Mutating a nanobody against the antitoxin HigA

This site on the Acaryochloris antitoxin HigA posed a mixed chemical problem: its helices and loops placed aromatic rings, which favor burial, beside charged side chains and backbone groups, which need water or a polar partner. The structures and binding effects below are a computational model's plausible guesses, and none was measured.

Target sequence: MRMHDPAHPGEILQEFYMEPYGLSARDFAKRLGVSHSTVARVVSQQTAVSADMALRLEKAVGLSAETWLGMQKNRDLWLASQADTHEEIEAIDFDQLAIAG

Starting nanobody: EVQLVESGGGVVQPGGSLRLSCAASGFTLSEYPTYWYRQAAGIERELIASISPDGKTASVKSVKGRFTISRDNSENTMYLQMNSLRAEDTGLYYCAKRNRPGGVISRGYGGYDLYWGQGTLVTVSS

This is the structural model for those sequences.
Amino acid sequence: MRMHDPAHPGEILQEFYMEPYGLSARDFAKRLGVSHSTVARVVSQQTAVSADMALRLEKAVGLSAETWLGMQKNRDLWLASQADTHEEIEAIDFDQLAIAG
Amino acid sequence: EVQLVESGGGVVQPGGSLRLSCAASGFTLSEYPTYWYRQAAGIERELIASISPDGKTASVKSVKGRFTISRDNSENTMYLQMNSLRAEDTGLYYCAKRNRPGGVISRGYGGYDLYWGQGTLVTVSS
Repeated sequence: MRMHDPAHPGEILQEFYMEPYGLSARDFAKRLGVSHSTVARVVSQQTAVSADMALRLEKAVGLSAETWLGMQKNRDLWLASQADTHEEIEAIDFDQLAIAG
Repeated sequence: EVQLVESGGGVVQPGGSLRLSCAASGFTLSEYPTYWYRQAAGIERELIASISPDGKTASVKSVKGRFTISRDNSENTMYLQMNSLRAEDTGLYYCAKRNRPGGVISRGYGGYDLYWGQGTLVTVSS
């Protein structure tokens, strides 16, 4: 079972850590030590949170890097599953293959 | 001595409402960022709402307009009012606090730890 319609980490950043405090993408980028465009793309959900960005966010806002990457993983799986569930792929019967071999 | 005790979970039909409580002891809730998470069976916990020491709130878009987080400092209790519940809202609901007051982060490797309650079960089924 997968998380249903999970938030992109950019949504978490915008809604939990920027908007309530009046922090712009430019302000936040300065605090993270990255470019304004890097933050803007994450917040608009155009790019994934990288491991490097996850480590920076862990320092700045306190959710672990693993949590940031986990949010990205869950969002990616949700979107992919909405596009194609690959039902044409049959499960490999490894027990049957071991007998034949 | 720190405790977070969730309550108020139950079985409800789609469109129904529940109010969850998170009673804290051993610390002052309003000194720490605190959160609601939920966990559906077989998947990891999902952050859904937060309240800061100064009372600023946030929630994910999937629950905005339906869920409201609040805190009663005199009762040292945090709440989650859940309206217009849907089947996908089914899960264990946990409250959590940051281990350090005022949002302060340890200087070491990103050791941001949460202290967790034990959870209260919400089941939305027709």

Residues are numbered sequentially along each chain, not by an antibody scheme. Each variant was made from, and compared with, the best design so far, called the parent.

Variant 1. Mutating alanine 58 to isoleucine, in CDR2, presumably made the binder far inferior to the parent. The alanine's methyl group had rested against target Phe16, whereas the variant could not be placed reliably on the target. A branched side chain may have been too bulky there.

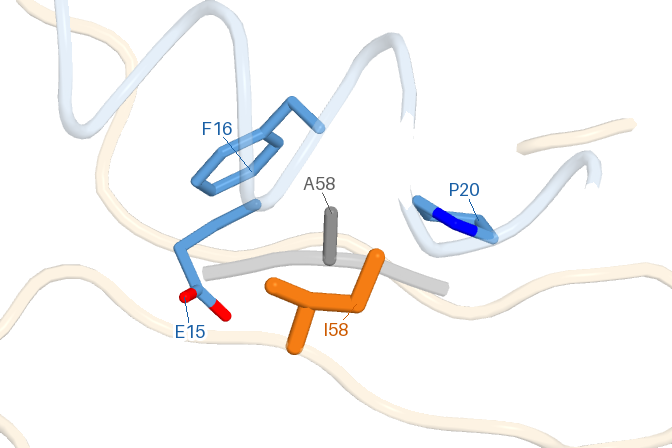
Alanine 58 to isoleucine, with the old side chain gray, the new one orange, and target Glu15, Phe16 and Pro20 blue. In every panel, a dashed line is a polar contact in that particular model; the text follows the consensus of the predictions, so the two can differ.

Variant 2. Carrying alanine 58 to lysine, the binder was predicted to attach far less firmly. The lysine lay against target Glu15, Phe16 and Pro20 and formed salt bridges with Glu15 and Glu19, while binder Lys64 lost its own bridge to Glu15. The new charge pairs apparently did not repay the cost of fitting in a long side chain.

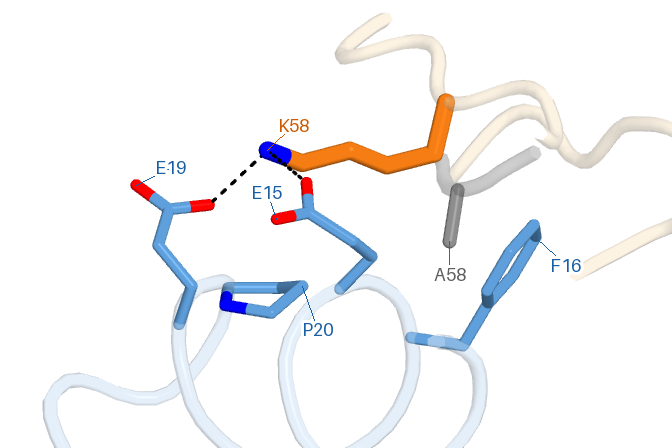
Alanine 58 to lysine, with target Glu15, Phe16, Glu19 and Pro20.

Variant 3. With alanine 58 changed to leucine, computed affinity was far lower than the parent's. The alanine's fit against target Phe16 gave way to an uncertain binding mode. Leucine branches farther from the backbone than isoleucine, so size seemed to matter more than shape.

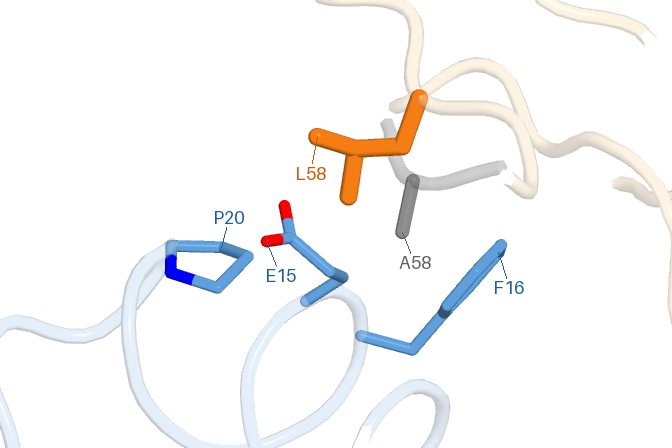
Alanine 58 to leucine, with target Glu15, Phe16 and Pro20.

Variant 4. For alanine 58 to phenylalanine with tyrosine 109 to lysine, the prediction was greatly reduced binding. Binder Ala58 had met target Phe16, while Tyr109 in CDR3 had only grazed target Glu58 and Lys59. No dependable complex emerged, and this pairing could not apportion the blame.

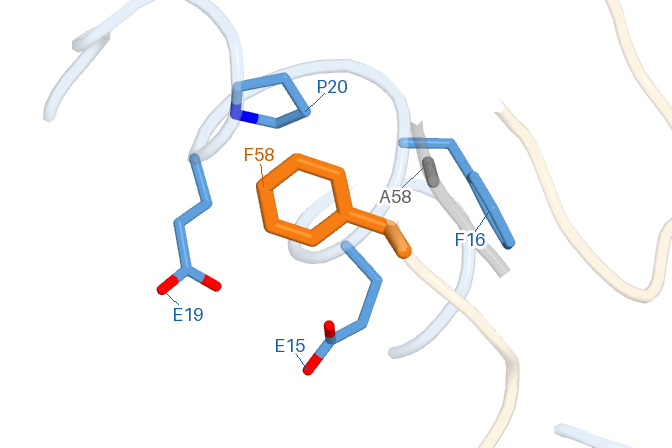
Alanine 58 to phenylalanine, with target Glu15, Phe16, Glu19 and Pro20.

Variant 5. Threonine 57 to isoleucine with tyrosine 112 to lysine presumably left the binder on par with the parent. Position 57 still only brushed target Pro20. Lys112 settled against target Ser64, where the tyrosine had skimmed Gly62 and Ser64, and binder Lys56 gained a hydrogen bond to the Pro20 backbone. These additions brought no evident benefit, and the parent stayed.

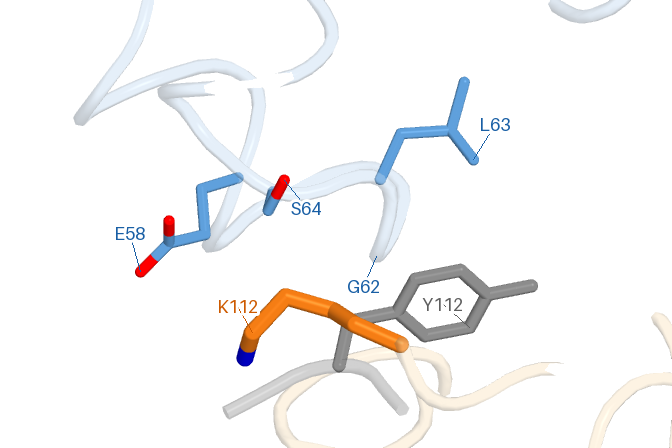
Tyrosine 112 to lysine, with target Glu58, Gly62, Leu63 and Ser64.

Variant 6. Carrying valine 104 to tyrosine and tyrosine 112 to serine, the binder was expected to attach about as firmly as before. Position 104 gained a faint contact with target Tyr21, while position 112 lost its faint contacts with target Gly62 and Ser64. Neither CDR3 position seemed to contribute much in this parent, which was retained.

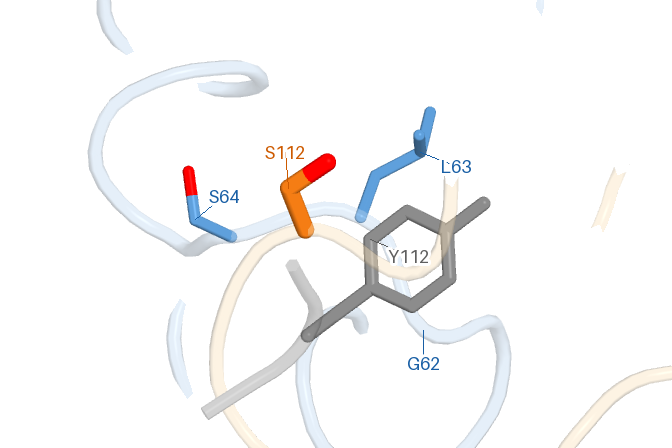
Tyrosine 112 to serine, with target Gly62, Leu63 and Ser64.

Variant 7. With proline 33 changed to leucine and serine 52 to threonine, modelled affinity was higher, and this variant became the parent. Leu33 in CDR1 just reached target Tyr21, where proline had made no lasting contact, and Thr52 touched that ring as lightly as serine had. Extra nonpolar surface near the ring may have helped, but neither mutation was tested alone.

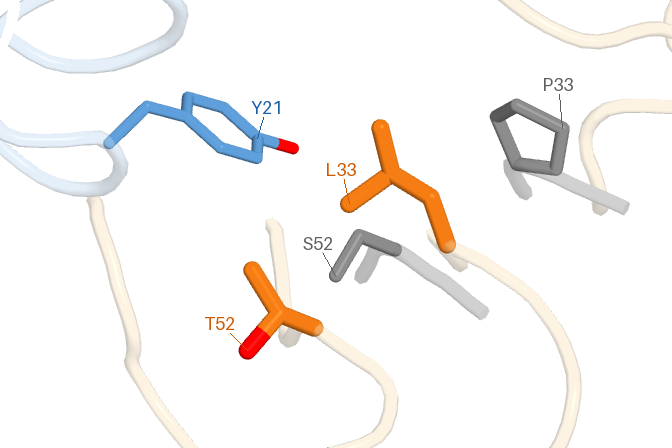
Proline 33 to leucine and serine 52 to threonine, with target Tyr21.

Variant 8. For proline 53 to methionine, the prediction was enhanced binding, and the mutation was kept. Neither residue made a consistent target contact, so the contacts did not explain the gain. Removing proline's backbone constraint may have let CDR2 settle differently.

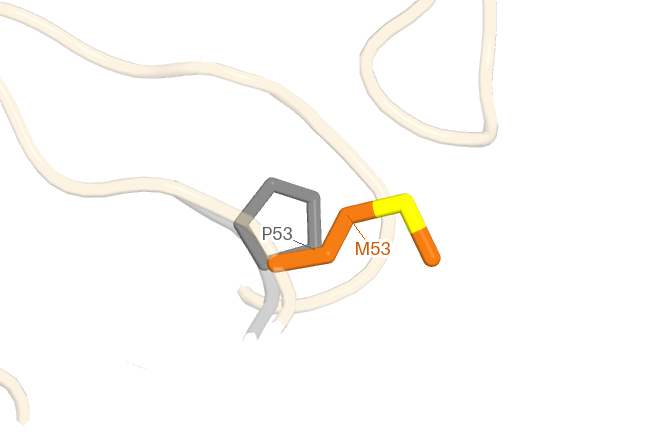
Proline 53 to methionine, with no target residue near enough to draw.

Variant 9. Serine 59 to aspartate presumably made the binder far inferior to the parent. Both residues only skimmed target Glu15 and Phe16, but the salt bridge from binder Lys64 to Glu15 disappeared. The added negative charge probably repelled the glutamate or diverted the lysine.

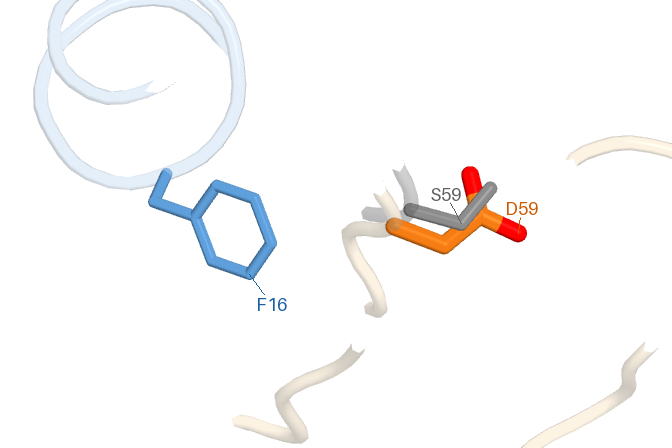
Serine 59 to aspartate, with target Phe16.

Variant 10. Carrying tyrosine 35 to aspartate, the binder was predicted to attach less firmly. This CDR1 position lost its light contact with target Tyr17. Binder Lys61 also stopped packing against target Glu11, and binder Arg98 lost its hydrogen bond to the backbone of target Val61. The aromatic ring may have supported the surrounding interface in a way a short acid could not.

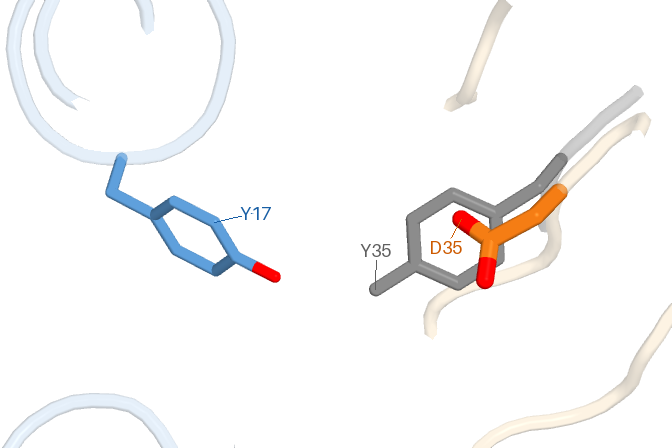
Tyrosine 35 to aspartate, with target Tyr17.

Variant 11. With leucine 114 changed to proline, computed affinity was higher, and the mutation was carried forward. The leucine had no stable partner on the target, whereas proline nestled against target Leu63. Binder Tyr112 now lay against target Glu58 and hydrogen-bonded to Lys59, and binder Leu33 met target Tyr17. Proline's rigid ring plausibly held CDR3 in a shape that matched the target loop.

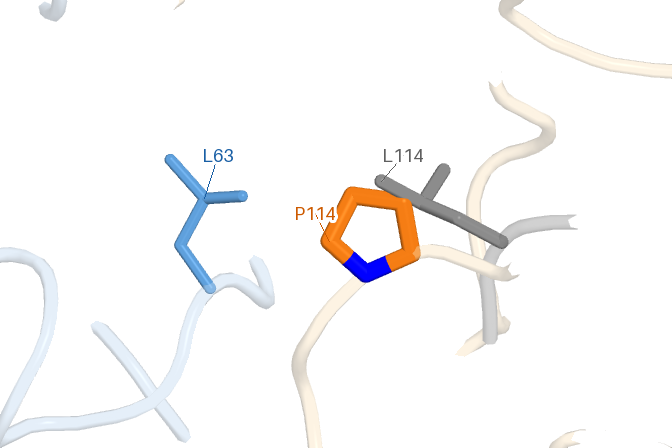
Leucine 114 to proline, with target Leu63.

Variant 12. Serine 59 to tryptophan with tyrosine 112 to histidine presumably made the binder inferior to the parent. Trp59, like serine, made only glancing contacts. Tyr112 had covered target Glu58, Gly62, Leu63 and Ser64, with hydrogen bonds to Lys59 and the Leu63 backbone, but histidine merely brushed Leu63 and Ser64. Binder Lys64 also lost its salt bridge to target Glu15, so either mutation could have been responsible.

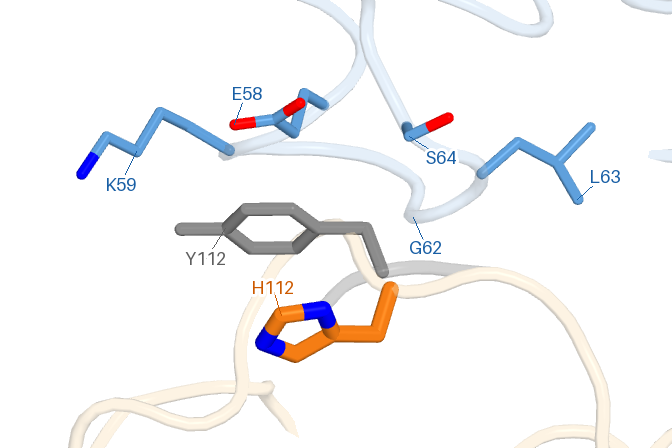
Tyrosine 112 to histidine, with target Glu58, Lys59, Gly62, Leu63 and Ser64.

Variant 13. Carrying alanine 58 to phenylalanine alone, the binder was expected to attach far less firmly. The ring reached beyond target Phe16 to Glu15, Glu19 and Pro20, but binder Thr52 and Lys56 lost their packing against target Tyr21 and Pro20, respectively. Its bulk seemingly wedged the neighboring part of CDR2 away.

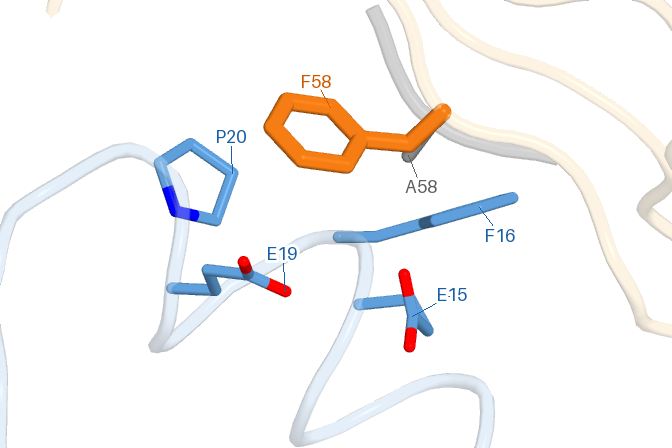
Alanine 58 to phenylalanine, with target Glu15, Phe16, Glu19 and Pro20.

Variant 14. With arginine 98 changed to phenylalanine and aspartate 113 to threonine, modelled affinity was lower. Position 98 traded its hydrogen bond to the target Val61 backbone for packing against Leu63. Binder Asp113 had hydrogen-bonded to target Ser64 and Thr67, whereas threonine made no lasting contact, and binder Tyr112 lost its hydrogen bonds too. Nonpolar contact apparently could not replace this polar network.

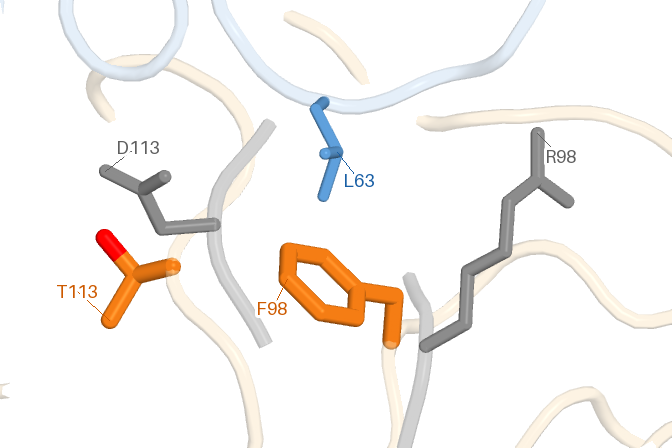
Arginine 98 to phenylalanine and aspartate 113 to threonine, with target Leu63 and the old binder laid onto the new pose.

Variant 15. For threonine 52 to isoleucine, the prediction was greatly reduced binding. Threonine had by now rested against target Tyr21, but isoleucine met Phe16 and Leu63 instead, and the binder shifted. Contacts were lost from binder Glu88 to target His4 and from binder Tyr112 to target Lys59. The larger, greasier side chain may have favored a poorer overall seating.

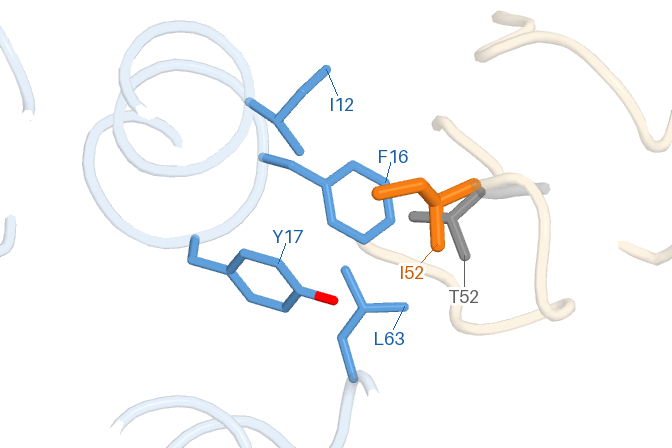
Threonine 52 to isoleucine, with target Ile12, Phe16, Tyr17 and Leu63 and the old binder laid onto the new pose.

Variant 16. Serine 50 to phenylalanine presumably made the binder far inferior to the parent. The serine had sat directly against target Phe16, and the variant yielded no trustworthy arrangement. There was probably no room for another ring.

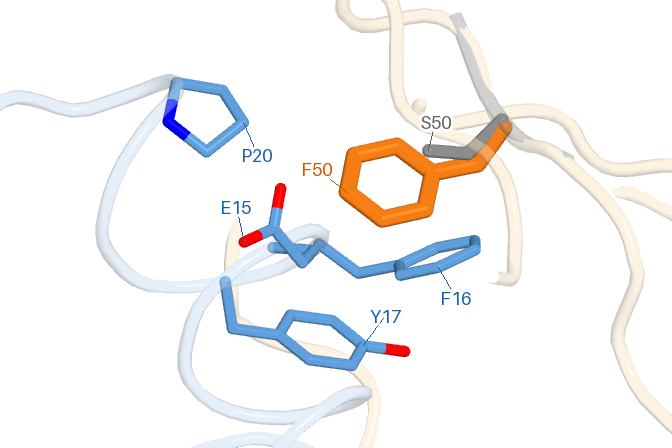
Serine 50 to phenylalanine, laid onto the parent's pose, with target Glu15, Phe16, Tyr17 and Pro20.

Variant 17. Carrying lysine 56 to isoleucine and arginine 98 to isoleucine, the binder was predicted to attach far less firmly. Ile56 still touched target Pro20 but lost the hydrogen bond to its backbone, and Ile98 lost the bond to target Val61. Binder Tyr112 and Asp113 also lost bonds to the target backbone. Isoleucine's side chain cannot donate hydrogen bonds, which likely mattered at one or both positions.

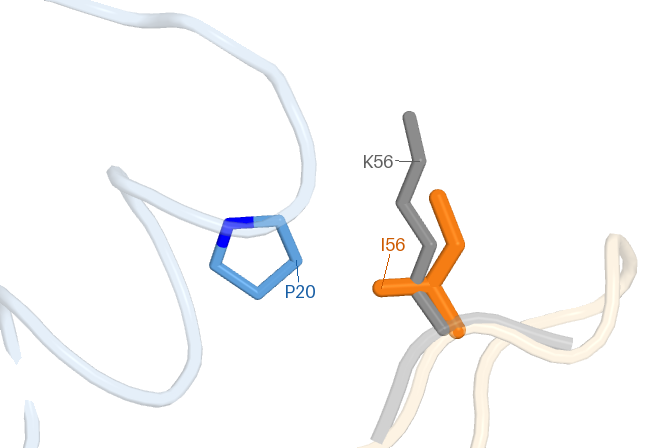
Lysine 56 to isoleucine, with target Pro20.

The best design was variant 11, predicted to bind far better than the start. It combined proline 33 to leucine, serine 52 to threonine, proline 53 to methionine and leucine 114 to proline.

Final sequence: EVQLVESGGGVVQPGGSLRLSCAASGFTLSEYLTYWYRQAAGIERELIASITMDGKTASVKSVKGRFTISRDNSENTMYLQMNSLRAEDTGLYYCAKRNRPGGVISRGYGGYDPYWGQGTLVTVSS

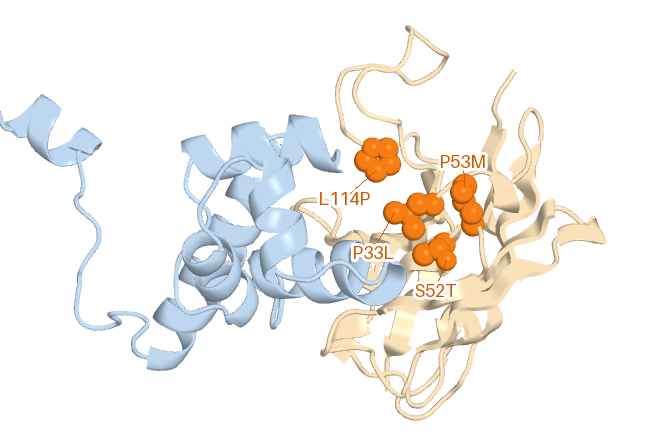
The final complex, with the target pale blue, the binder pale orange and the side chains that differ from the start as orange spheres.

The predictions favored small side chains at binder positions 50 and 58 against target Phe16, with Leu33, Tyr35 and Thr52 meeting target Tyr17 and Tyr21, and methionine over proline at 53. In CDR3, they favored Pro114 beside an aromatic Tyr112 and a hydrogen-bonding Asp113, along target Leu63 and Ser64. The best design kept long hydrogen-bond donors at 56 and 98 for the target backbone, and a positive Lys64 for target Glu15. Its other framework contacts, including Ile43 on the target's N-terminus, Leu47 and Val60 on target Phe16, and Glu44 paired with target Lys73, went untested. The changes to avoid were added bulk at 50 or 58, isoleucine at 52, aspartate at 35 or 59, and combinations that traded hydrogen bonds for nonpolar surface.